# Changing a minibinder against a bacterial NIPSNAP domain-containing protein

A tryptophan on a helix marks this site on the target, a bacterial NIPSNAP domain-containing protein. The surface extends from helices to a glycine-rich strand.

Target sequence: MILVREVFQLKVGKAKEAKALYHEASAIAKKYSMPEGRALTDLTGAYYTFVWENTYPSLAEWEKGMSDPRGAEEWGAWYQKFAPLLDGGHREIFSIVE

Starting minibinder, 84 residues: SARRRARIRVAIADLRHAERDVEGGVAFILYYDNDVARERYREHGLPELVEEARAAGALDDPDFRRRFRRALRKVIDELEEELQ

Co-folded model of the target and the binder:
């Protein structure tokens, strides 16, 4: 099992918009039976941190998900709205200790 | 090493996604920190290509999109060769 965590730094004042867009993304994922994961925001630490994470059985399963063609137009339109909210981001991938 | 191979696989997956979704790919180049992908696409001038198109308001230009995808494919091919 792996945990894939997308860590975004939002522009100041964009947290409400990012949360609304997360709910839109979750609806798209549900429509296409894709993992919905969970979103996290900073309680402490760097302000305007937005995290979206999912678990996968393996890196190979995550790679398959990245190449999934379903909903490509909806995901593209969504990302056009989300990307302008960002100052930066990175990904962290962990092996889950069982 | 297994860690380097995993990082290359992640980079390839991101760049393949960018090839299919140019809008997301532009954001990836400009904002997302992926050290393996970034090192390689910098060697192919992708940040400069994207910034030039953005400044000119040409991110939707078919010529920019074709050139962007072409450069991504070259980077992907190099990373796939490294995995062998």

All structures here are computer models, and the effects on binding are predicted from them rather than measured.

Initially, the binder's first helix lies against target Trp62 and Met66 and forms salt bridges with target Glu63 and Arg91. Its second helix and the following loop meet target Tyr79, Gln80 and the strand around Gly89. Every change below is in the binder.

## His17 to Tyr and Tyr32 to Met

With His17 to Tyr and Tyr32 to Met, predicted affinity increases. In the first helix, Tyr17 keeps histidine's contact with target Met66 and also reaches Tyr79, plausibly extending the hydrophobic packing. In the loop, Met32 gives up hydrogen bonds to target Glu6 and His90 but still rests against the strands. Both changes are carried forward.

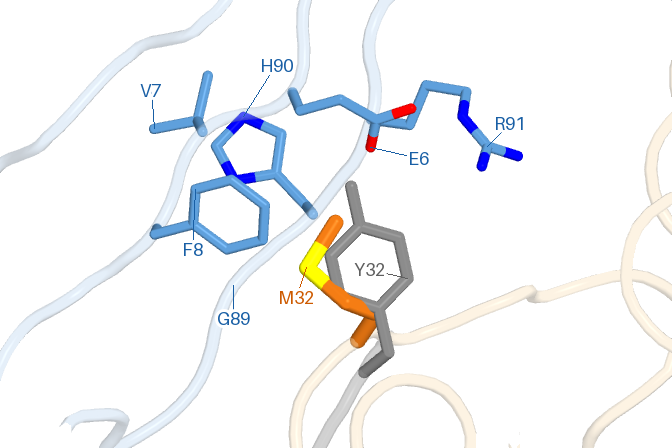
Tyr32 to Met near target Glu6, Phe8 and His90, with the old side chain gray, the new one orange and target residues blue. These views use one predicted model apiece and draw its polar contacts as dashes; some don't hold up in repeat predictions, and the text doesn't count them.

## Asp21 to Asn and Met32 to Leu

Changing Asp21 to Asn and Met32 to Leu is predicted to boost binding. Loop residue Asp21 only grazed the target, whereas Asn21, whose amide can donate a hydrogen bond, bonds to the backbone of target Ala72. Leu32 covers less than methionine did, keeping target His90 and Arg91. Either change could be responsible, and both are kept.

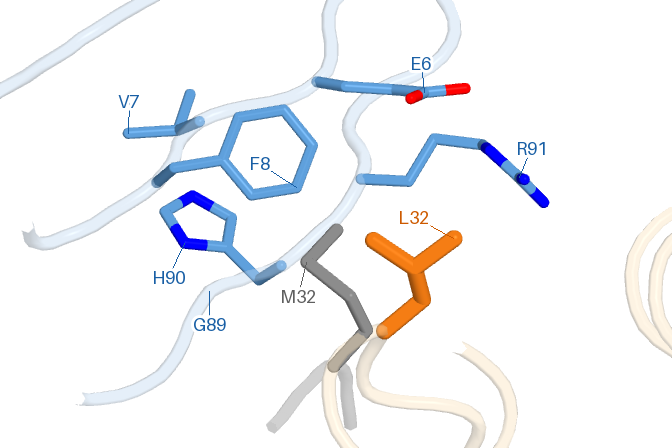
Met32 to Leu beside target Phe8, His90 and Arg91.

## Asp14 to Ser and Asn21 to Gly

The candidate with Asp14 to Ser and Asn21 to Gly ranks lower than the best design so far. In the first helix, serine reduces the salt bridge with target Arg91 to a hydrogen bond, while Gly21 loses the bond to target Ala72. Weaker polar pairing is a likely cause, and neither change stays.

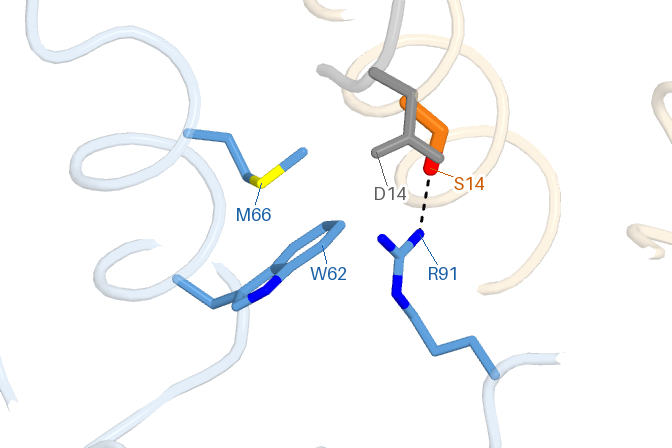
Asp14 to Ser with target Trp62, Met66 and Arg91.

## Ala13 to Phe and Tyr31 to Leu

Together, Ala13 to Phe and Tyr31 to Leu are predicted to be very damaging. Phe13 adds target Glu63 to alanine's contacts with Trp62 and Met66, but its helix neighbours Arg9 and Tyr17 lose packing, which suggests crowding. In the second helix, Leu31 only skims the strand where tyrosine lay against target Leu86 and Gly88. The pair is dropped.

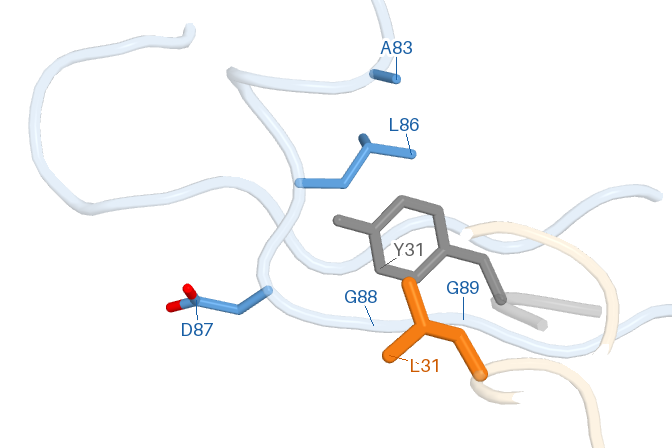
Tyr31 to Leu along target Leu86 through Gly89.

## Arg9 to Phe and Ala13 to Gly

Predicted affinity decreases sharply with Arg9 to Phe and Ala13 to Gly. This candidate cannot be placed reliably on the target, so its contacts are unknown. Phenylalanine cannot replace arginine's salt bridge to target Glu63, and glycine removes a methyl group from target Trp62's side and may loosen the first helix. Both changes are discarded.

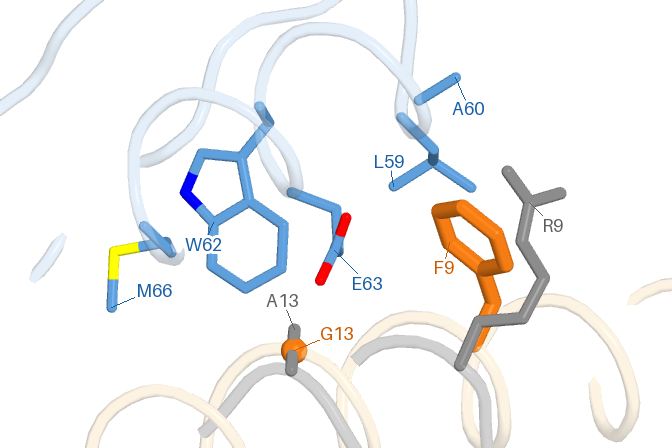
Arg9 to Phe and Ala13 to Gly with target Leu59, Trp62 and Glu63.

## Ala6 to Trp and Ala13 to Tyr

Combining Ala6 to Trp with Ala13 to Tyr gives a candidate that ranks far lower. Previously, Ala6 brushed target Leu59 and Ala13 sat against target Trp62 and Met66. Large rings may keep the first helix from seating, though the modelled arrangement is too uncertain to show this. The alanines remain.

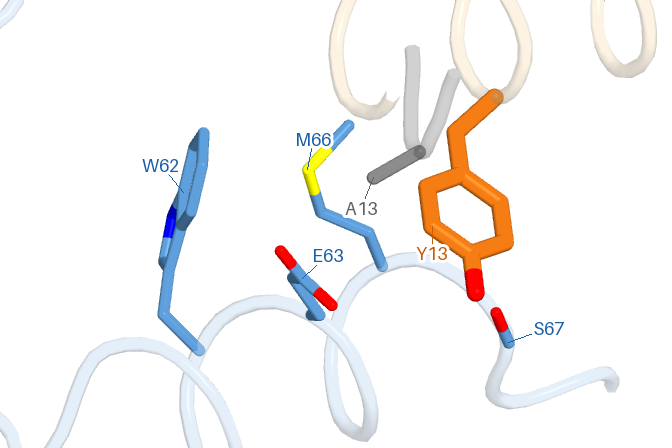
Ala13 to Tyr near target Trp62, Glu63 and Met66.

## Tyr17 to Phe and Leu32 to Phe

Tyr17 to Phe with Leu32 to Phe is predicted to diminish binding. Phe17 still meets target Met66 and Tyr79, and Phe32 touches more of the strands than leucine did. However, binder Asn21 and Glu23 lose their hydrogen bonds to target Ala72 and Gln80, perhaps outweighing the added packing. Neither change is adopted.

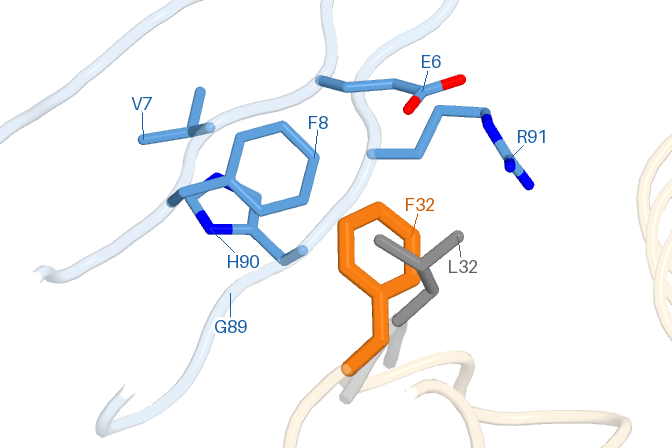
Leu32 to Phe beside target Glu6, Phe8 and Arg91.

## Glu23 to Trp and Ala37 to Gly

The pairing of Glu23 to Trp and Ala37 to Gly is predicted to be advantageous. In the second helix, glutamate touched target Gly76 and Gln80; the broad indole ring now lies against Tyr79, Gln80 and Pro84. Position 37, in the third helix, has no lasting target contact either way, so tryptophan is the likelier contributor, though it is not tested alone. Both changes join the best design so far.

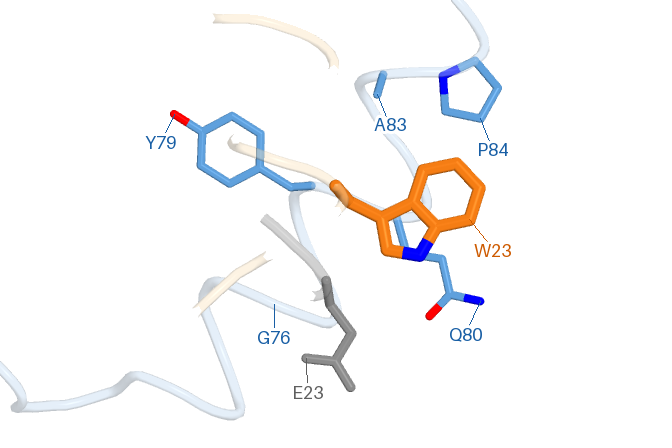
Glu23 to Trp with target Tyr79, Gln80 and Pro84.

## Trp23 to Tyr and Arg70 to Ala

Trp23 to Tyr and Arg70 to Ala are predicted to be tolerated, leaving the ranking about the same. Tyr23 keeps target Tyr79 and Gln80 but misses Pro84, so a smaller aromatic ring may suffice. Neither residue at position 70, in the fifth helix, steadily touches the target. The design retains Trp23 and Arg70.

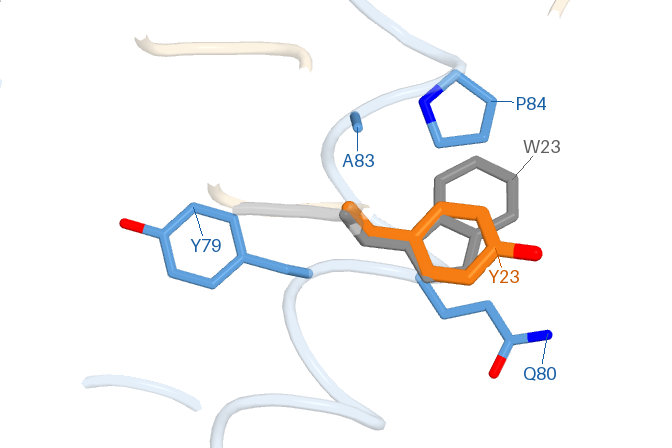
Trp23 to Tyr near target Tyr79, Gln80 and Pro84.

## Asp14 to Val and Tyr17 to Phe

After Asp14 to Val and Tyr17 to Phe, predicted affinity decreases. Val14 trades the salt bridge with target Arg91 for packing against Trp62, while Phe17 keeps tyrosine's partners. As with serine at position 14, losing the charge may matter, but so may the missing hydroxyl at 17. The candidate is set aside.

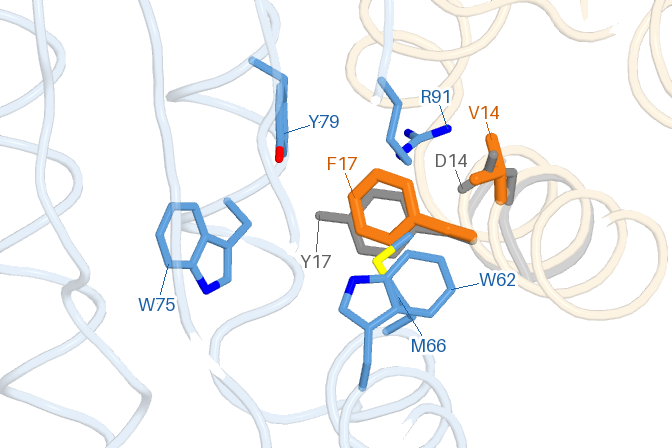
Tyr17 to Phe and Asp14 to Val among target Trp62, Met66, Tyr79 and Arg91.

## Tyr17 to Lys and Phe28 to Leu

A candidate carrying Tyr17 to Lys and Phe28 to Leu ranks much lower. Both original rings, one from each of the first two helices, lay against target Met66 and Tyr79. Lys17 keeps only Met66 and Leu28 holds neither, suggesting that this patch favors aromatic cover. Both rings stay.

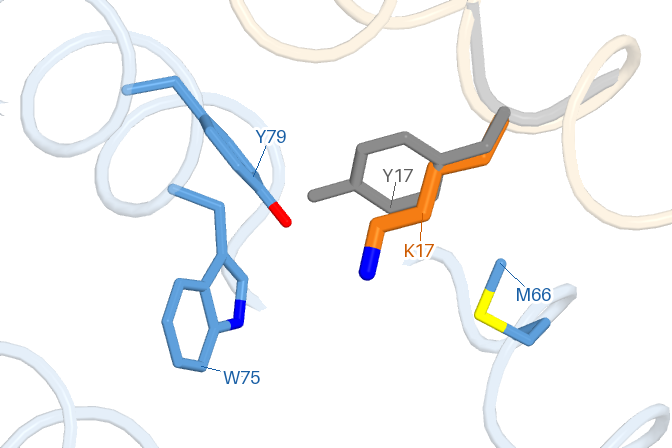
Tyr17 to Lys with target Met66, Trp75 and Tyr79.

## Val10 to Tyr and Tyr31 to Ile

Changing Val10 to Tyr and Tyr31 to Ile is predicted to diminish binding greatly. In the first helix, Tyr10 keeps target Trp62 and Ile93 and adds a hydrogen bond to Arg91. Ile31 exchanges target Asp87 for Phe8, and binder Leu32 loses target Glu6. These contacts do not readily explain so large a drop. Neither change is kept.

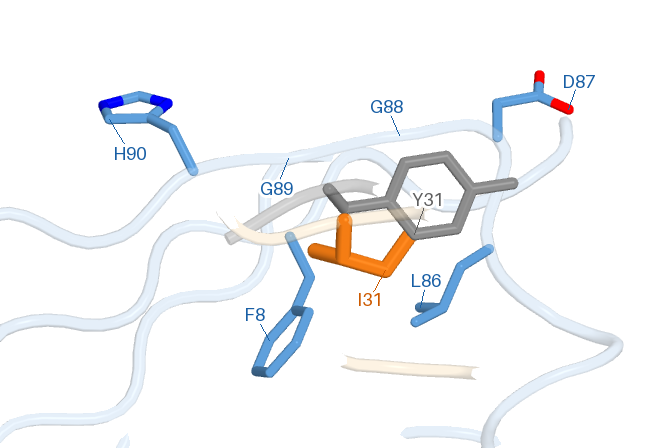
Tyr31 to Ile near target Phe8 and Leu86 through His90.

## Val10 to Phe and Asn21 to Ile

Val10 to Phe with Asn21 to Ile is predicted to be damaging. Phe10 adds target Arg91 to valine's contacts. Ile21 rests against target Ala72 and Trp75 but cannot make asparagine's hydrogen bond, which by now goes to the Trp75 backbone. That loss, or excess bulk at position 10, could be responsible. Val10 and Asn21 remain.

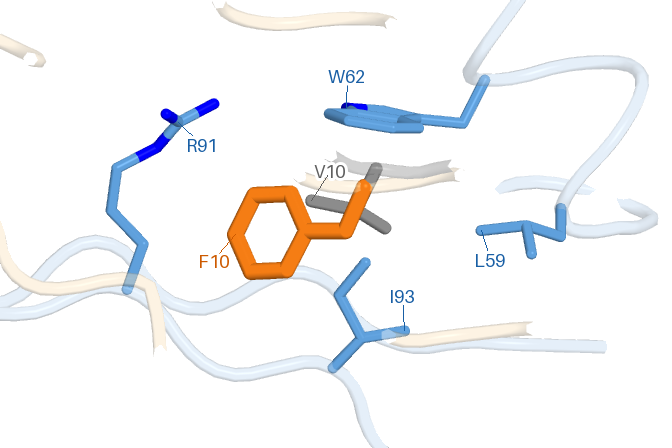
Val10 to Phe among target Trp62, Arg91 and Ile93.

## Gly24 to Leu and Phe28 to Leu

With Gly24 to Leu and Phe28 to Leu, predicted affinity decreases steeply. In the second helix, Leu24 presses against target Tyr79, which glycine hardly reached, but Leu28 again loses target Met66 and Tyr79. The new contact apparently cannot replace the ring, and may itself disturb the fit. Both changes are rejected.

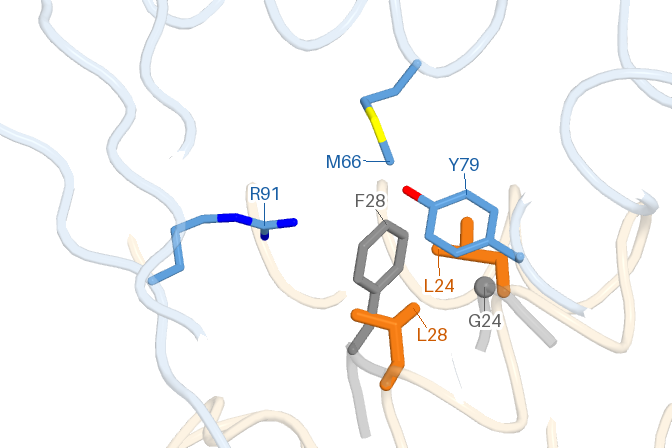
Phe28 to Leu and Gly24 to Leu with target Met66, Tyr79 and Arg91.

## Tyr17 to Met and Arg20 to Lys

Tyr17 to Met plus Arg20 to Lys ranks far lower than the best design so far. Met17 touches target Met66 but loses Tyr79, as lysine did there. Further along the first helix, Lys20 bonds to the backbone of target Ser67 and Asp68 instead of Met66. The missing ring and the shifted bond may both contribute, and neither change survives.

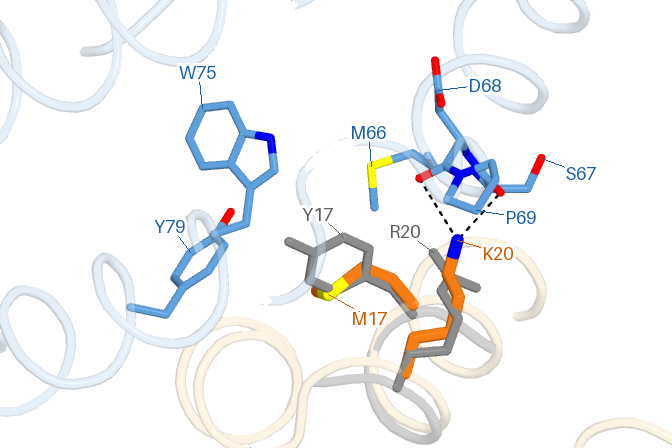
Arg20 to Lys and Tyr17 to Met near target Met66, Ser67, Asp68 and Tyr79.

## Arg9 to Glu and Ala27 to Ser

Arg9 to Glu and Ala27 to Ser are predicted to be strongly damaging. Glu9 puts a negative charge beside target Glu63, turning a salt bridge into probable repulsion. Position 27, in the second helix, makes only glancing contact before and after, so charge reversal is the likelier cause. The pair is not retained.

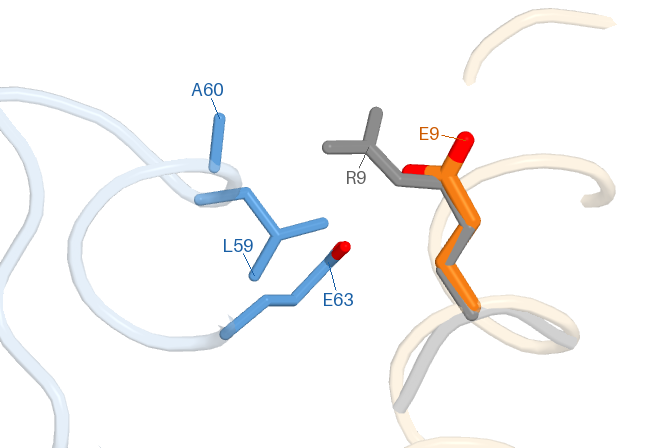
Arg9 to Glu beside target Leu59, Ala60 and Glu63.

## What this target wants from a binder

The best design overall carries His17 to Tyr, Asp21 to Asn, Glu23 to Trp, Tyr32 to Leu and Ala37 to Gly. It ranks far higher than the start, and its interface is predicted with confidence.

Final sequence: SARRRARIRVAIADLRYAERNVWGGVAFILYLDNDVGRERYREHGLPELVEEARAAGALDDPDFRRRFRRALRKVIDELEEELQ

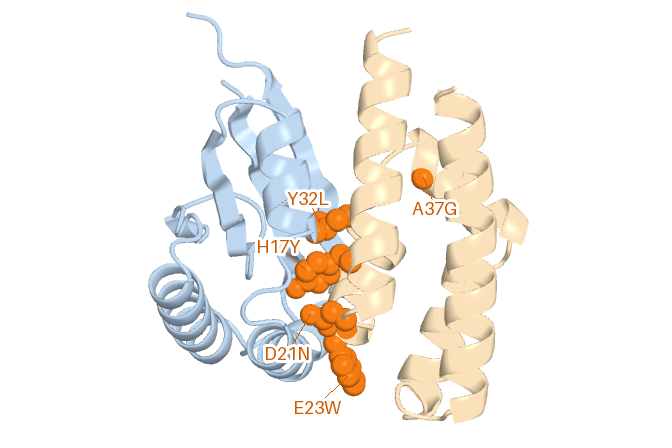
The final complex, with the target pale blue, the binder pale orange and side chains that differ from the start as orange spheres.

Because changes came in pairs, preferences at single positions are inferences. The predictions favor aromatic rings at binder positions 17 and 28, over target Met66 and Tyr79, with tyrosine preferred at 17. They also favor tryptophan or tyrosine at 23, and Tyr31 and Leu32 along the target's strands.

Around this packing, the favored polar residues are binder Arg9 opposite target Glu63, Asp14 opposite target Arg91, and Arg20 and Asn21 bonding to the target's backbone. Beside target Trp62, compact Val10 and Ala13 fare best. The predictions argue against large rings at those two positions, against removing or reversing the paired charges, and against replacing the rings at 17, 28 and 31 with non-aromatic side chains.